# A nanobody against an FCP1 homology domain

A tryptophan in a loop near the N terminus was the most distinctive residue of this site on the FCP1 homology domain-containing protein from Comamonadaceae. Beside it, two helices presented a largely hydrophobic surface to the binder, a nanobody (VHH). All structures and binding outcomes here were predictions, with no experimental measurements behind them.

Target sequence: MDTHQQPVWQAYPVQVLFIDFDGVLHPEFCHESQHFMHRDSFEAILRAFPKMDVVISSTWRLKRQLPELKALFSEDVAERVIGLTPLYAELENIPDRLVGYEREAECLAWLQRHDRASQSWLALDDRSWNFRPFNRNVFLLDGHVGLDANAAGGLLARLSQSC

Starting nanobody: EVQLVESGGGLVQPGGSLRLSCAASGGTFRYYLMGWFRQAPGKEREFVAAIVMGAGITAYADSVKGRFTISADNSKNTAYLQMNSLKPEDTAVYYCAKKRDDGDTDWGQGTLVTVSS

Co-folded model of the target and the binder:
Amino acid sequence: MDTHQQPVWQAYPVQVLFIDFDGVLHPEFCHESQHFMHRDSFEAILRAFPKMDVVISSTWRLKRQLPELKALFSEDVAERVIGLTPLYAELENIPDRLVGYEREAECLAWLQRHDRASQSWLALDDRSWNFRPFNRNVFLLDGHVGLDANAAGGLLARLSQSC
Amino acid sequence: EVQLVESGGGLVQPGGSLRLSCAASGGTFRYYLMGWFRQAPGKEREFVAAIVMGAGITAYADSVKGRFTISADNSKNTAYLQMNSLKPEDTAVYYCAKKRDDGDTDWGQGTLVTVSS
Repeated sequence: MDTHQQPVWQAYPVQVLFIDFDGVLHPEFCHESQHFMHRDSFEAILRAFPKMDVVISSTWRLKRQLPELKALFSEDVAERVIGLTPLYAELENIPDRLVGYEREAECLAWLQRHDRASQSWLALDDRSWNFRPFNRNVFLLDGHVGLDANAAGGLLARLSQSC
Repeated sequence: EVQLVESGGGLVQPGGSLRLSCAASGGTFRYYLMGWFRQAPGKEREFVAAIVMGAGITAYADSVKGRFTISADNSKNTAYLQMNSLKPEDTAVYYCAKKRDDGDTDWGQGTLVTVSS
């Protein structure tokens, strides 16, 4: 049922968080020495929401397996990273409304495959064109900076109102 | 089981200030979410502010940004909500909240804030 959410922590918490890396955990096109510069802020937020699972949507999954990607995080957070989205090119029977919205289609496919399609979810991403217009399930970041202090506060607000 | 002790409510004139406090007892936690929600008569409960205890990341509802400040004393497991430039529309029962490790929320009993001339 699609109704305006009440701003309560328990009613409709985000249960699955899909994360991109580039433009999220570090600025898009940054030097490798700055990769994951926002990891500590991300992890602090994740620890404050202990029931939220993490699924990786980043193109980094194209060249790395899940265990390697989990190793990029602290041990307790790595346990919360439970999977990778499927690739858009490998999806079958994409609904017409999602054709061309690749990241959204990948996230929804993961949810469907894991019997979690009814669960609240949020994607952290910097590329608006990968999601349908006015999608309430994407928290858009400025890819030039990623999850900086201002954006971390905004994400915390969104998750605290995650209804 | 955690107990939340709220204080600081009362009657204040428009433009005035109040400071709410919420002390969590019954546990020691490194990173956890505390905050406030408020509910005006006949309205639904709405988010006001939150802080990640230990990390100091804060969030605010748009209606209170620039006027309210959430802060913490981690040694006392206490969060504070400094409410400045109060308006009649801020009148509500303010509920302290703490996110539990199991994902559920502990709620305080609420403290009434009335902004009226």

Residues were numbered sequentially along each chain, not by an antibody scheme, and all mutations were in the binder.

In the starting model, binder L33, F37, A97, K99 and T105 surrounded target W9. From CDR2, binder V52, I57 and A59 converged on target L156 in the helical surface. At the edges, binder Y31 lay against target A44 and R47, while framework R45 met target V8 and framework F47 met target S160 and Q161.

## CDR2 and the target helices

The first variant combined A59D, R100S and T105S and was strongly disfavored by the calculation relative to the start. Binder A59 in CDR2 had rested against target L156 and A157, while in CDR3, T105 had met target W9 and R100 had grazed target P50. The variant could not be placed reliably on the target. Burying a carboxylate against nonpolar helix residues was a plausible cause, though it was not tested alone.

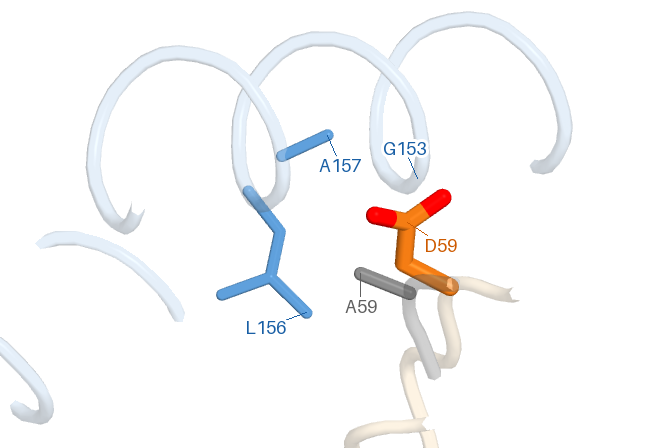
A59D beside target G153, L156 and A157, with the old side chain in gray, the new one in orange and target residues in blue. The close-ups each come from a single predicted structure, whose polar contacts are dashed; a bond that most other predictions lack is treated as absent in the text.

A50W, V52S and T105S together were predicted to be highly deleterious. In CDR2, the small A50 had sat just within reach of target W9, L156 and S160, and V52 had contacted target A48 and L156. No dependable model of the new complex emerged. Tryptophan may have crowded the interface, and serine would have offered a hydroxyl where valine had supplied nonpolar surface.

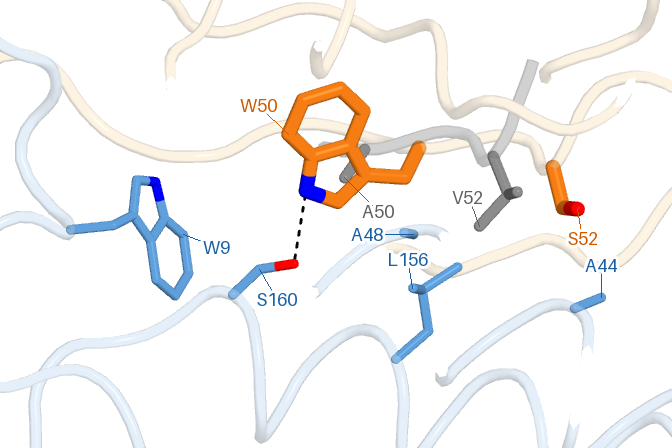
A50W and V52S with target W9, A44, A48, L156 and S160.

The variant carrying I57N, T58L and D104G was predicted to bind far more weakly than the start. Binder I57 had spanned both target helices, touching S41, I45, A152 and L156. Its neighbor T58 had only brushed target G153 and L156, and D104 in CDR3 had no lasting partner. The binding mode became uncertain, perhaps because a polar amide was a poor substitute for isoleucine on this hydrophobic patch.

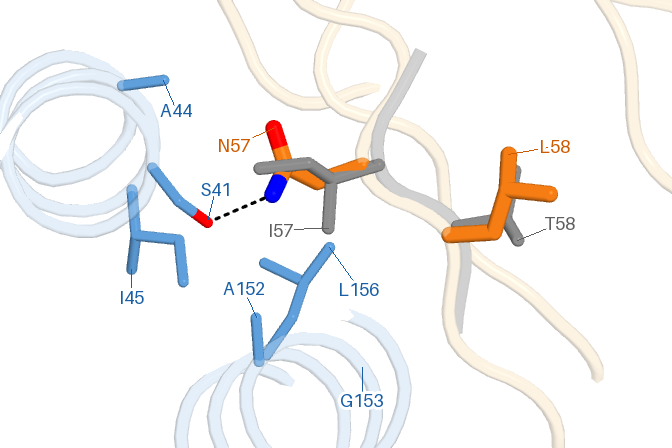
I57N and T58L near target S41, I45, A152, G153 and L156.

The calculation strongly disfavored V52A with A59N and R100M. It gave no trustworthy arrangement, so only the old contacts offered clues. Alanine at binder position 52 would have withdrawn carbon from target A48 and L156, while asparagine at 59 would have pressed a larger, polar group toward target L156 and A157.

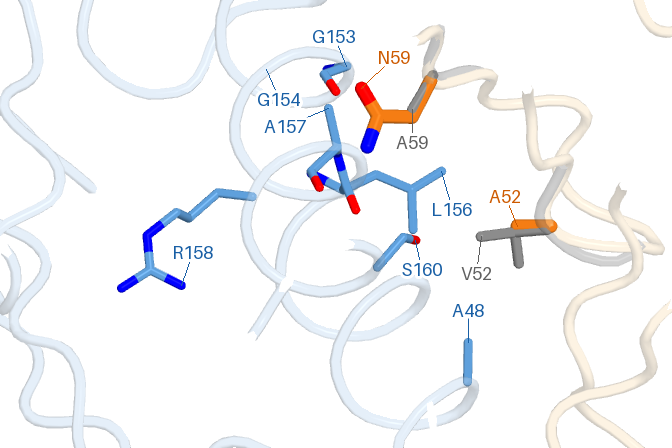
A59N and V52A, with the variant overlaid on the earlier design's pose, near target A48, G153, L156 and A157.

Combining I57Y, A59P and D104G was predicted to be very deleterious, leaving the start as the best design so far. Both mutated CDR2 residues had leaned on target L156, and the variant found no well-defined position. Tyrosine may have been too bulky for the space between the helices, and proline, which lacks a backbone NH, could have distorted the binder's strand.

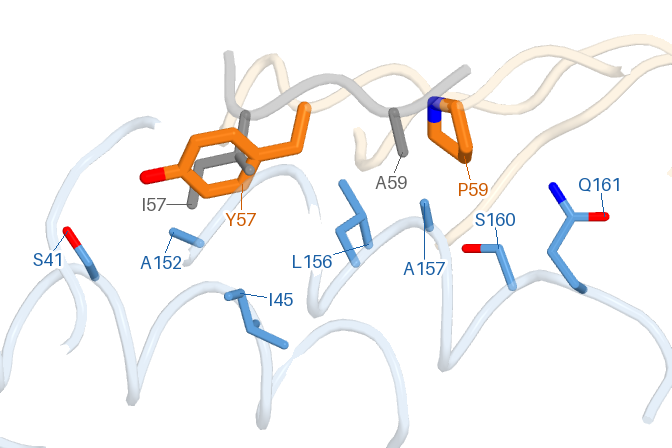
I57Y and A59P with target I45, A152, L156 and A157.

F29S, V52I and D104N were predicted to be beneficial, and all three were carried forward. Binder I52 kept valine's contacts with target A48 and L156 and also reached target I45. Position 29 in CDR1 and position 104 in CDR3 made no persistent contact before or after. Fuller hydrophobic packing from one extra carbon was thus the simplest explanation, although V52I was not isolated.

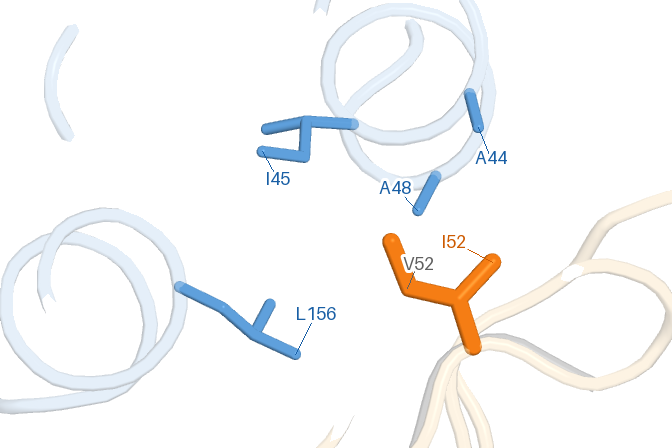
V52I among target A44, I45, A48 and L156.

## The W9 and P50 loops and the neighboring helices

Added to this new background, L33R, R100Y and G103S were disfavored by the calculation. In CDR1, L33 had touched target W9, F49 and L156. Arginine kept the aromatic partners and hydrogen-bonded to the backbone of target A48, but lost target L156. In CDR3, Y100 settled against target P50, S103 skimmed target K51, and D102 gained contact with target P13. The cost of placing a charge in hydrophobic surroundings may have outweighed these additions.

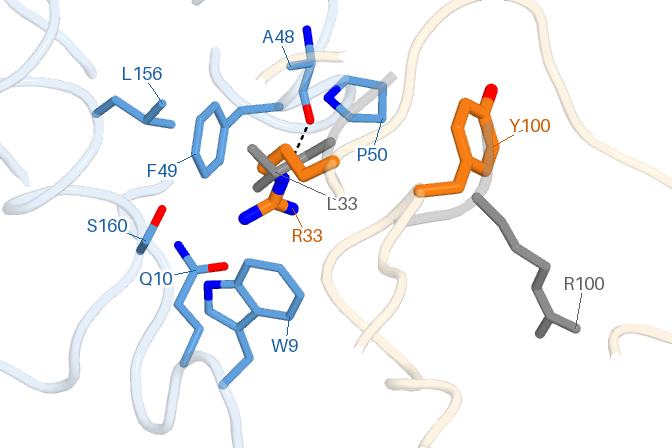
L33R and R100Y with target W9, A48, F49, P50 and L156.

With I57T and R100H, the nanobody was predicted to bind much more weakly than the best design so far. Binder T57 still met target A152 and L156 but no longer reached target S41 or I45, and H100 lost arginine's faint contact with target P50. Threonine is branched like isoleucine, but its hydroxyl was probably ill suited to this nonpolar surface.

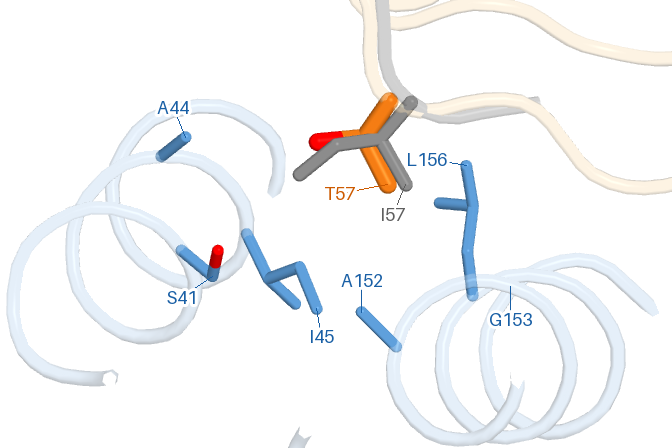
I57T beside target S41, I45, A152 and L156.

I57L, K99A and D102E were predicted to be neutral and were not kept. Binder L57 preserved the packing with target I45, A152 and L156, giving up only S41. In CDR3, A99 retained little of lysine's contact with target W9, and E102 lost the backbone hydrogen bond that D102 had made to target K51. Binder T105 gained a hydrogen bond to the backbone of target W9, possibly in compensation. Another aliphatic residue appeared acceptable at position 57.

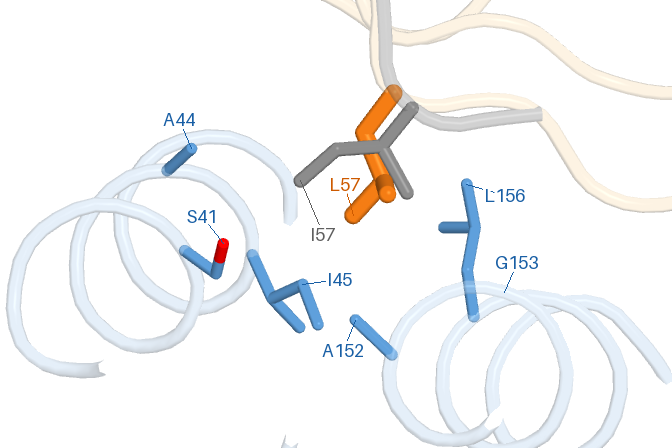
I57L beside target S41, I45, A152 and L156.

The set A55M, A59Q and D101M was heavily disfavored by the calculation. Binder A55 in CDR2 and D101 in CDR3 had made only glancing contact with target A44 and P50, respectively, whereas A59 had sat directly against target L156 and A157. The complex could not be modelled with confidence. As with aspartate, asparagine and proline, the result suggested that position 59 accommodated little beyond alanine's methyl group.

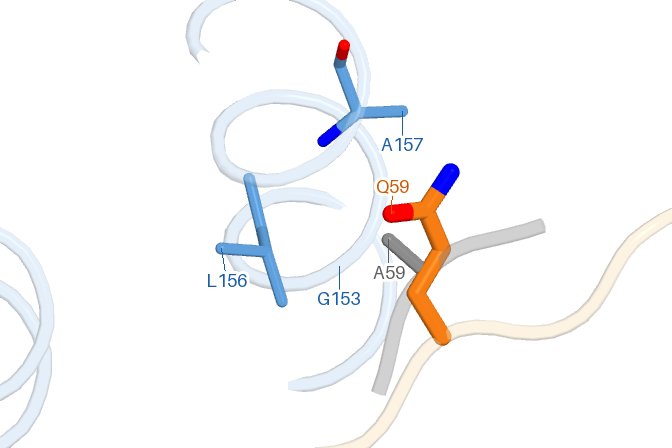
A59Q facing target G153, L156 and A157.

## CDR1, CDR3 and the rim from target R47 to K51

The variant with L33P and R100S was predicted to bind more tightly and became the best design so far. Binder P33 stayed against target W9 and exchanged target F49 and L156 for A48, which binder Y32 now also contacted. Binder S100, like the arginine before it, only grazed target P50. Proline's compact ring suits aromatic neighbors and may also have steadied CDR1, but its effect could not be separated from that of R100S.

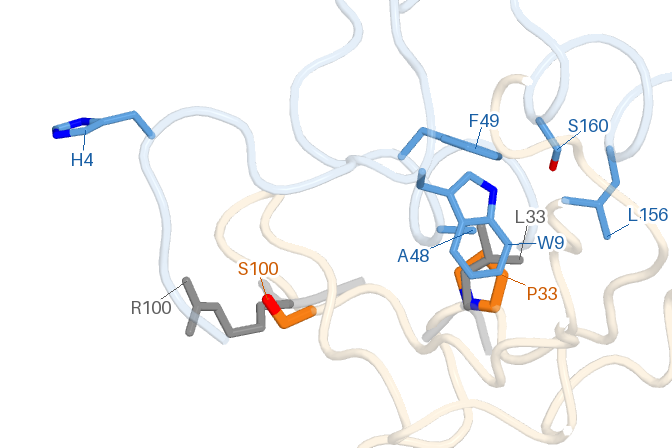
L33P and R100S with target W9, A48, F49 and L156.

P33R, D101T and D102I were predicted to be strongly deleterious. Binder R33 again hydrogen-bonded to the backbone of target A48 and lay against A48 and F49, but it left target W9. Binder Y32 lost target A48 and binder K99 lost target F49, although framework W107 picked up target W9. The two mutated CDR3 residues remained peripheral. Both variants containing R33 had now fared worse, consistent with a poor setting for a charged side chain.

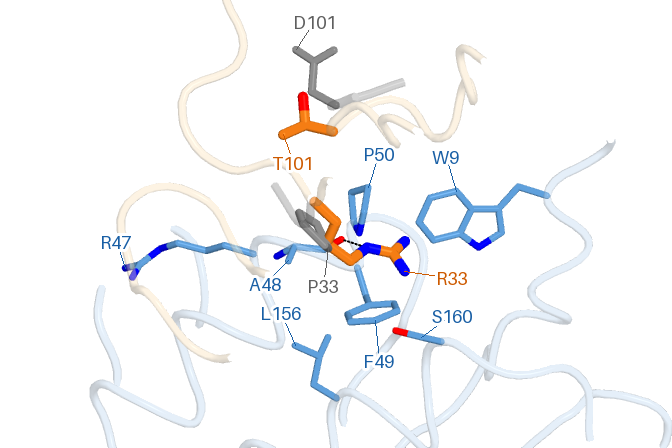
P33R and D101T near target W9, A48, F49 and P50.

Y31E, Y32L and G103E were favored by the calculation and joined the best design so far. In CDR1, Y31 had by then only brushed target A44 and A48, whereas E31 rested against target R47. Binder L32 kept target A48 but gave up tyrosine's contacts with target R47 and P50. In CDR3, E103 formed a salt bridge with target K51, which glycine had scarcely reached. Matching acidic side chains to this basic rim plausibly helped, though the share of each mutation was unknown.

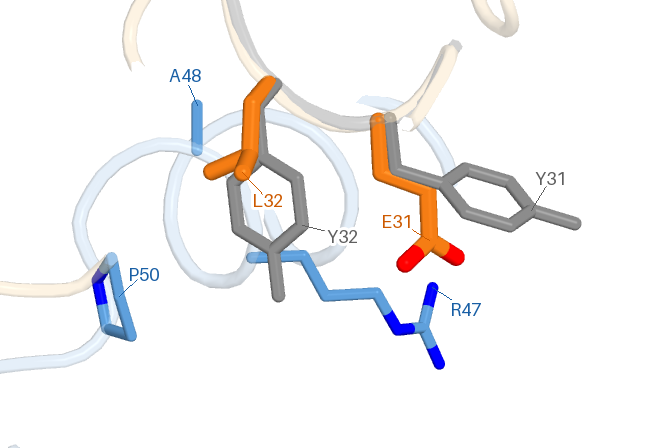
Y32L and Y31E beside target R47, A48 and P50.

## The surface around target A48 and L156

Introducing I52D and A55G gave a variant predicted to bind far more weakly. Binder I52 had nestled among target I45, A48 and L156, with A55 at the fringe near target A44. No reliable placement remained. Aspartate would have put a charge into a hydrophobic cluster, and glycine may have loosened CDR2.

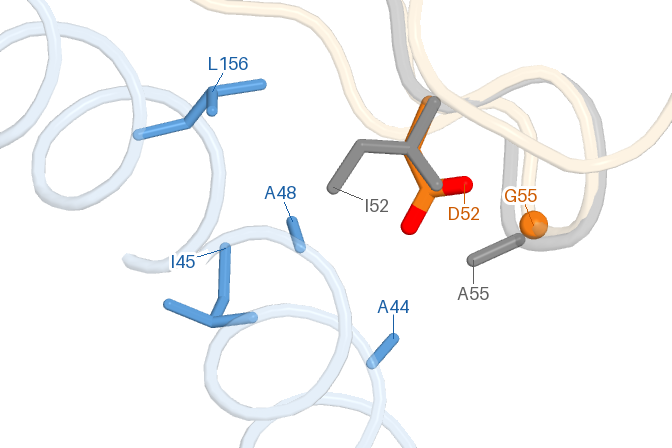
I52D and A55G, with the variant overlaid on the earlier design's pose, near target A44, I45, A48 and L156.

P33Y, K99I and D102E were predicted to be neutral overall and were not adopted. The nanobody shifted on the target. Binder Y33 traded target W9 and A48 for F49, L156 and S160, hydrogen-bonding to the last, and I99 contacted target F49 and P50 instead of W9 and F49. Binder A50 moved from target W9 to L156, while framework F37 and R45 lost target W9 and P7, respectively. Gains on the helix apparently balanced losses around the tryptophan.

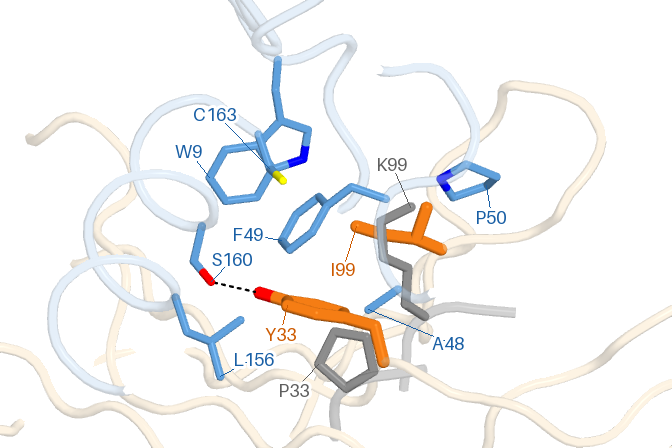
P33Y and K99I with target W9, F49, P50, L156 and S160.

L32Q with I57V left predicted binding about unchanged, and neither was retained. Binder Q32 stayed against target A48 and added a hydrogen bond to the backbone of target R47. Binder V57 held target A152 and L156 but lost I45. Elsewhere, binder K99 gained a hydrogen bond to the backbone of target A48, and the salt bridge from binder E103 to target K51 disappeared. Valine had the same partners as the earlier threonine, which suggested that polarity mattered more than reach, although the backgrounds differed.

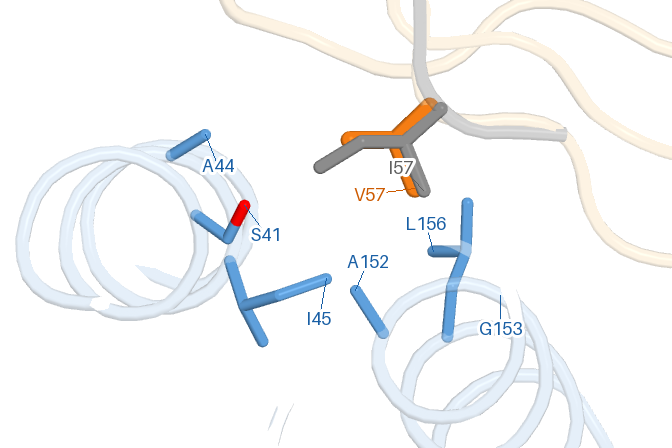
I57V beside target S41, I45, A152 and L156.

## The whole interface

The best design overall carried F29S, Y31E, Y32L, L33P, V52I, R100S, G103E and D104N. The calculation favored it by a large margin over the start, and its interface was modelled with confidence.

Final nanobody: EVQLVESGGGLVQPGGSLRLSCAASGGTSRELPMGWFRQAPGKEREFVAAIIMGAGITAYADSVKGRFTISADNSKNTAYLQMNSLKPEDTAVYYCAKKSDDENTDWGQGTLVTVSS

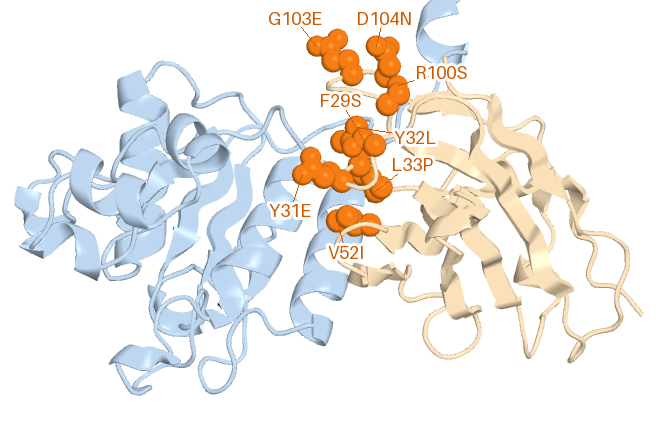
The final complex, with the target in pale blue, the binder in pale orange and side chains that differ from the start as orange spheres.

On the target's helical patch of I45, A48, A152, L156 and A157, the predictions favored aliphatic CDR2 side chains of fitting size: isoleucine at 52, isoleucine at 57 (with leucine or valine tolerated) and alanine at 59. Around target W9, they favored nonpolar packing from binder P33, F37, A50, A97 and the carbon chain of K99, although variants replacing that lysine were neutral. Binder T105 and W107 added hydrogen bonds to the backbone of that loop. At the rim, the favored design placed glutamates at binder positions 31 and 103 beside target R47 and K51.

Because mutations always came in groups, these preferences remained inferences. The predictions argued against polar or undersized residues at binder position 52, polar or aromatic residues at 57, anything larger than alanine at 59, tryptophan at 50 and arginine at 33. They favored a closely fitted hydrophobic center, with complementary charges kept to its edge.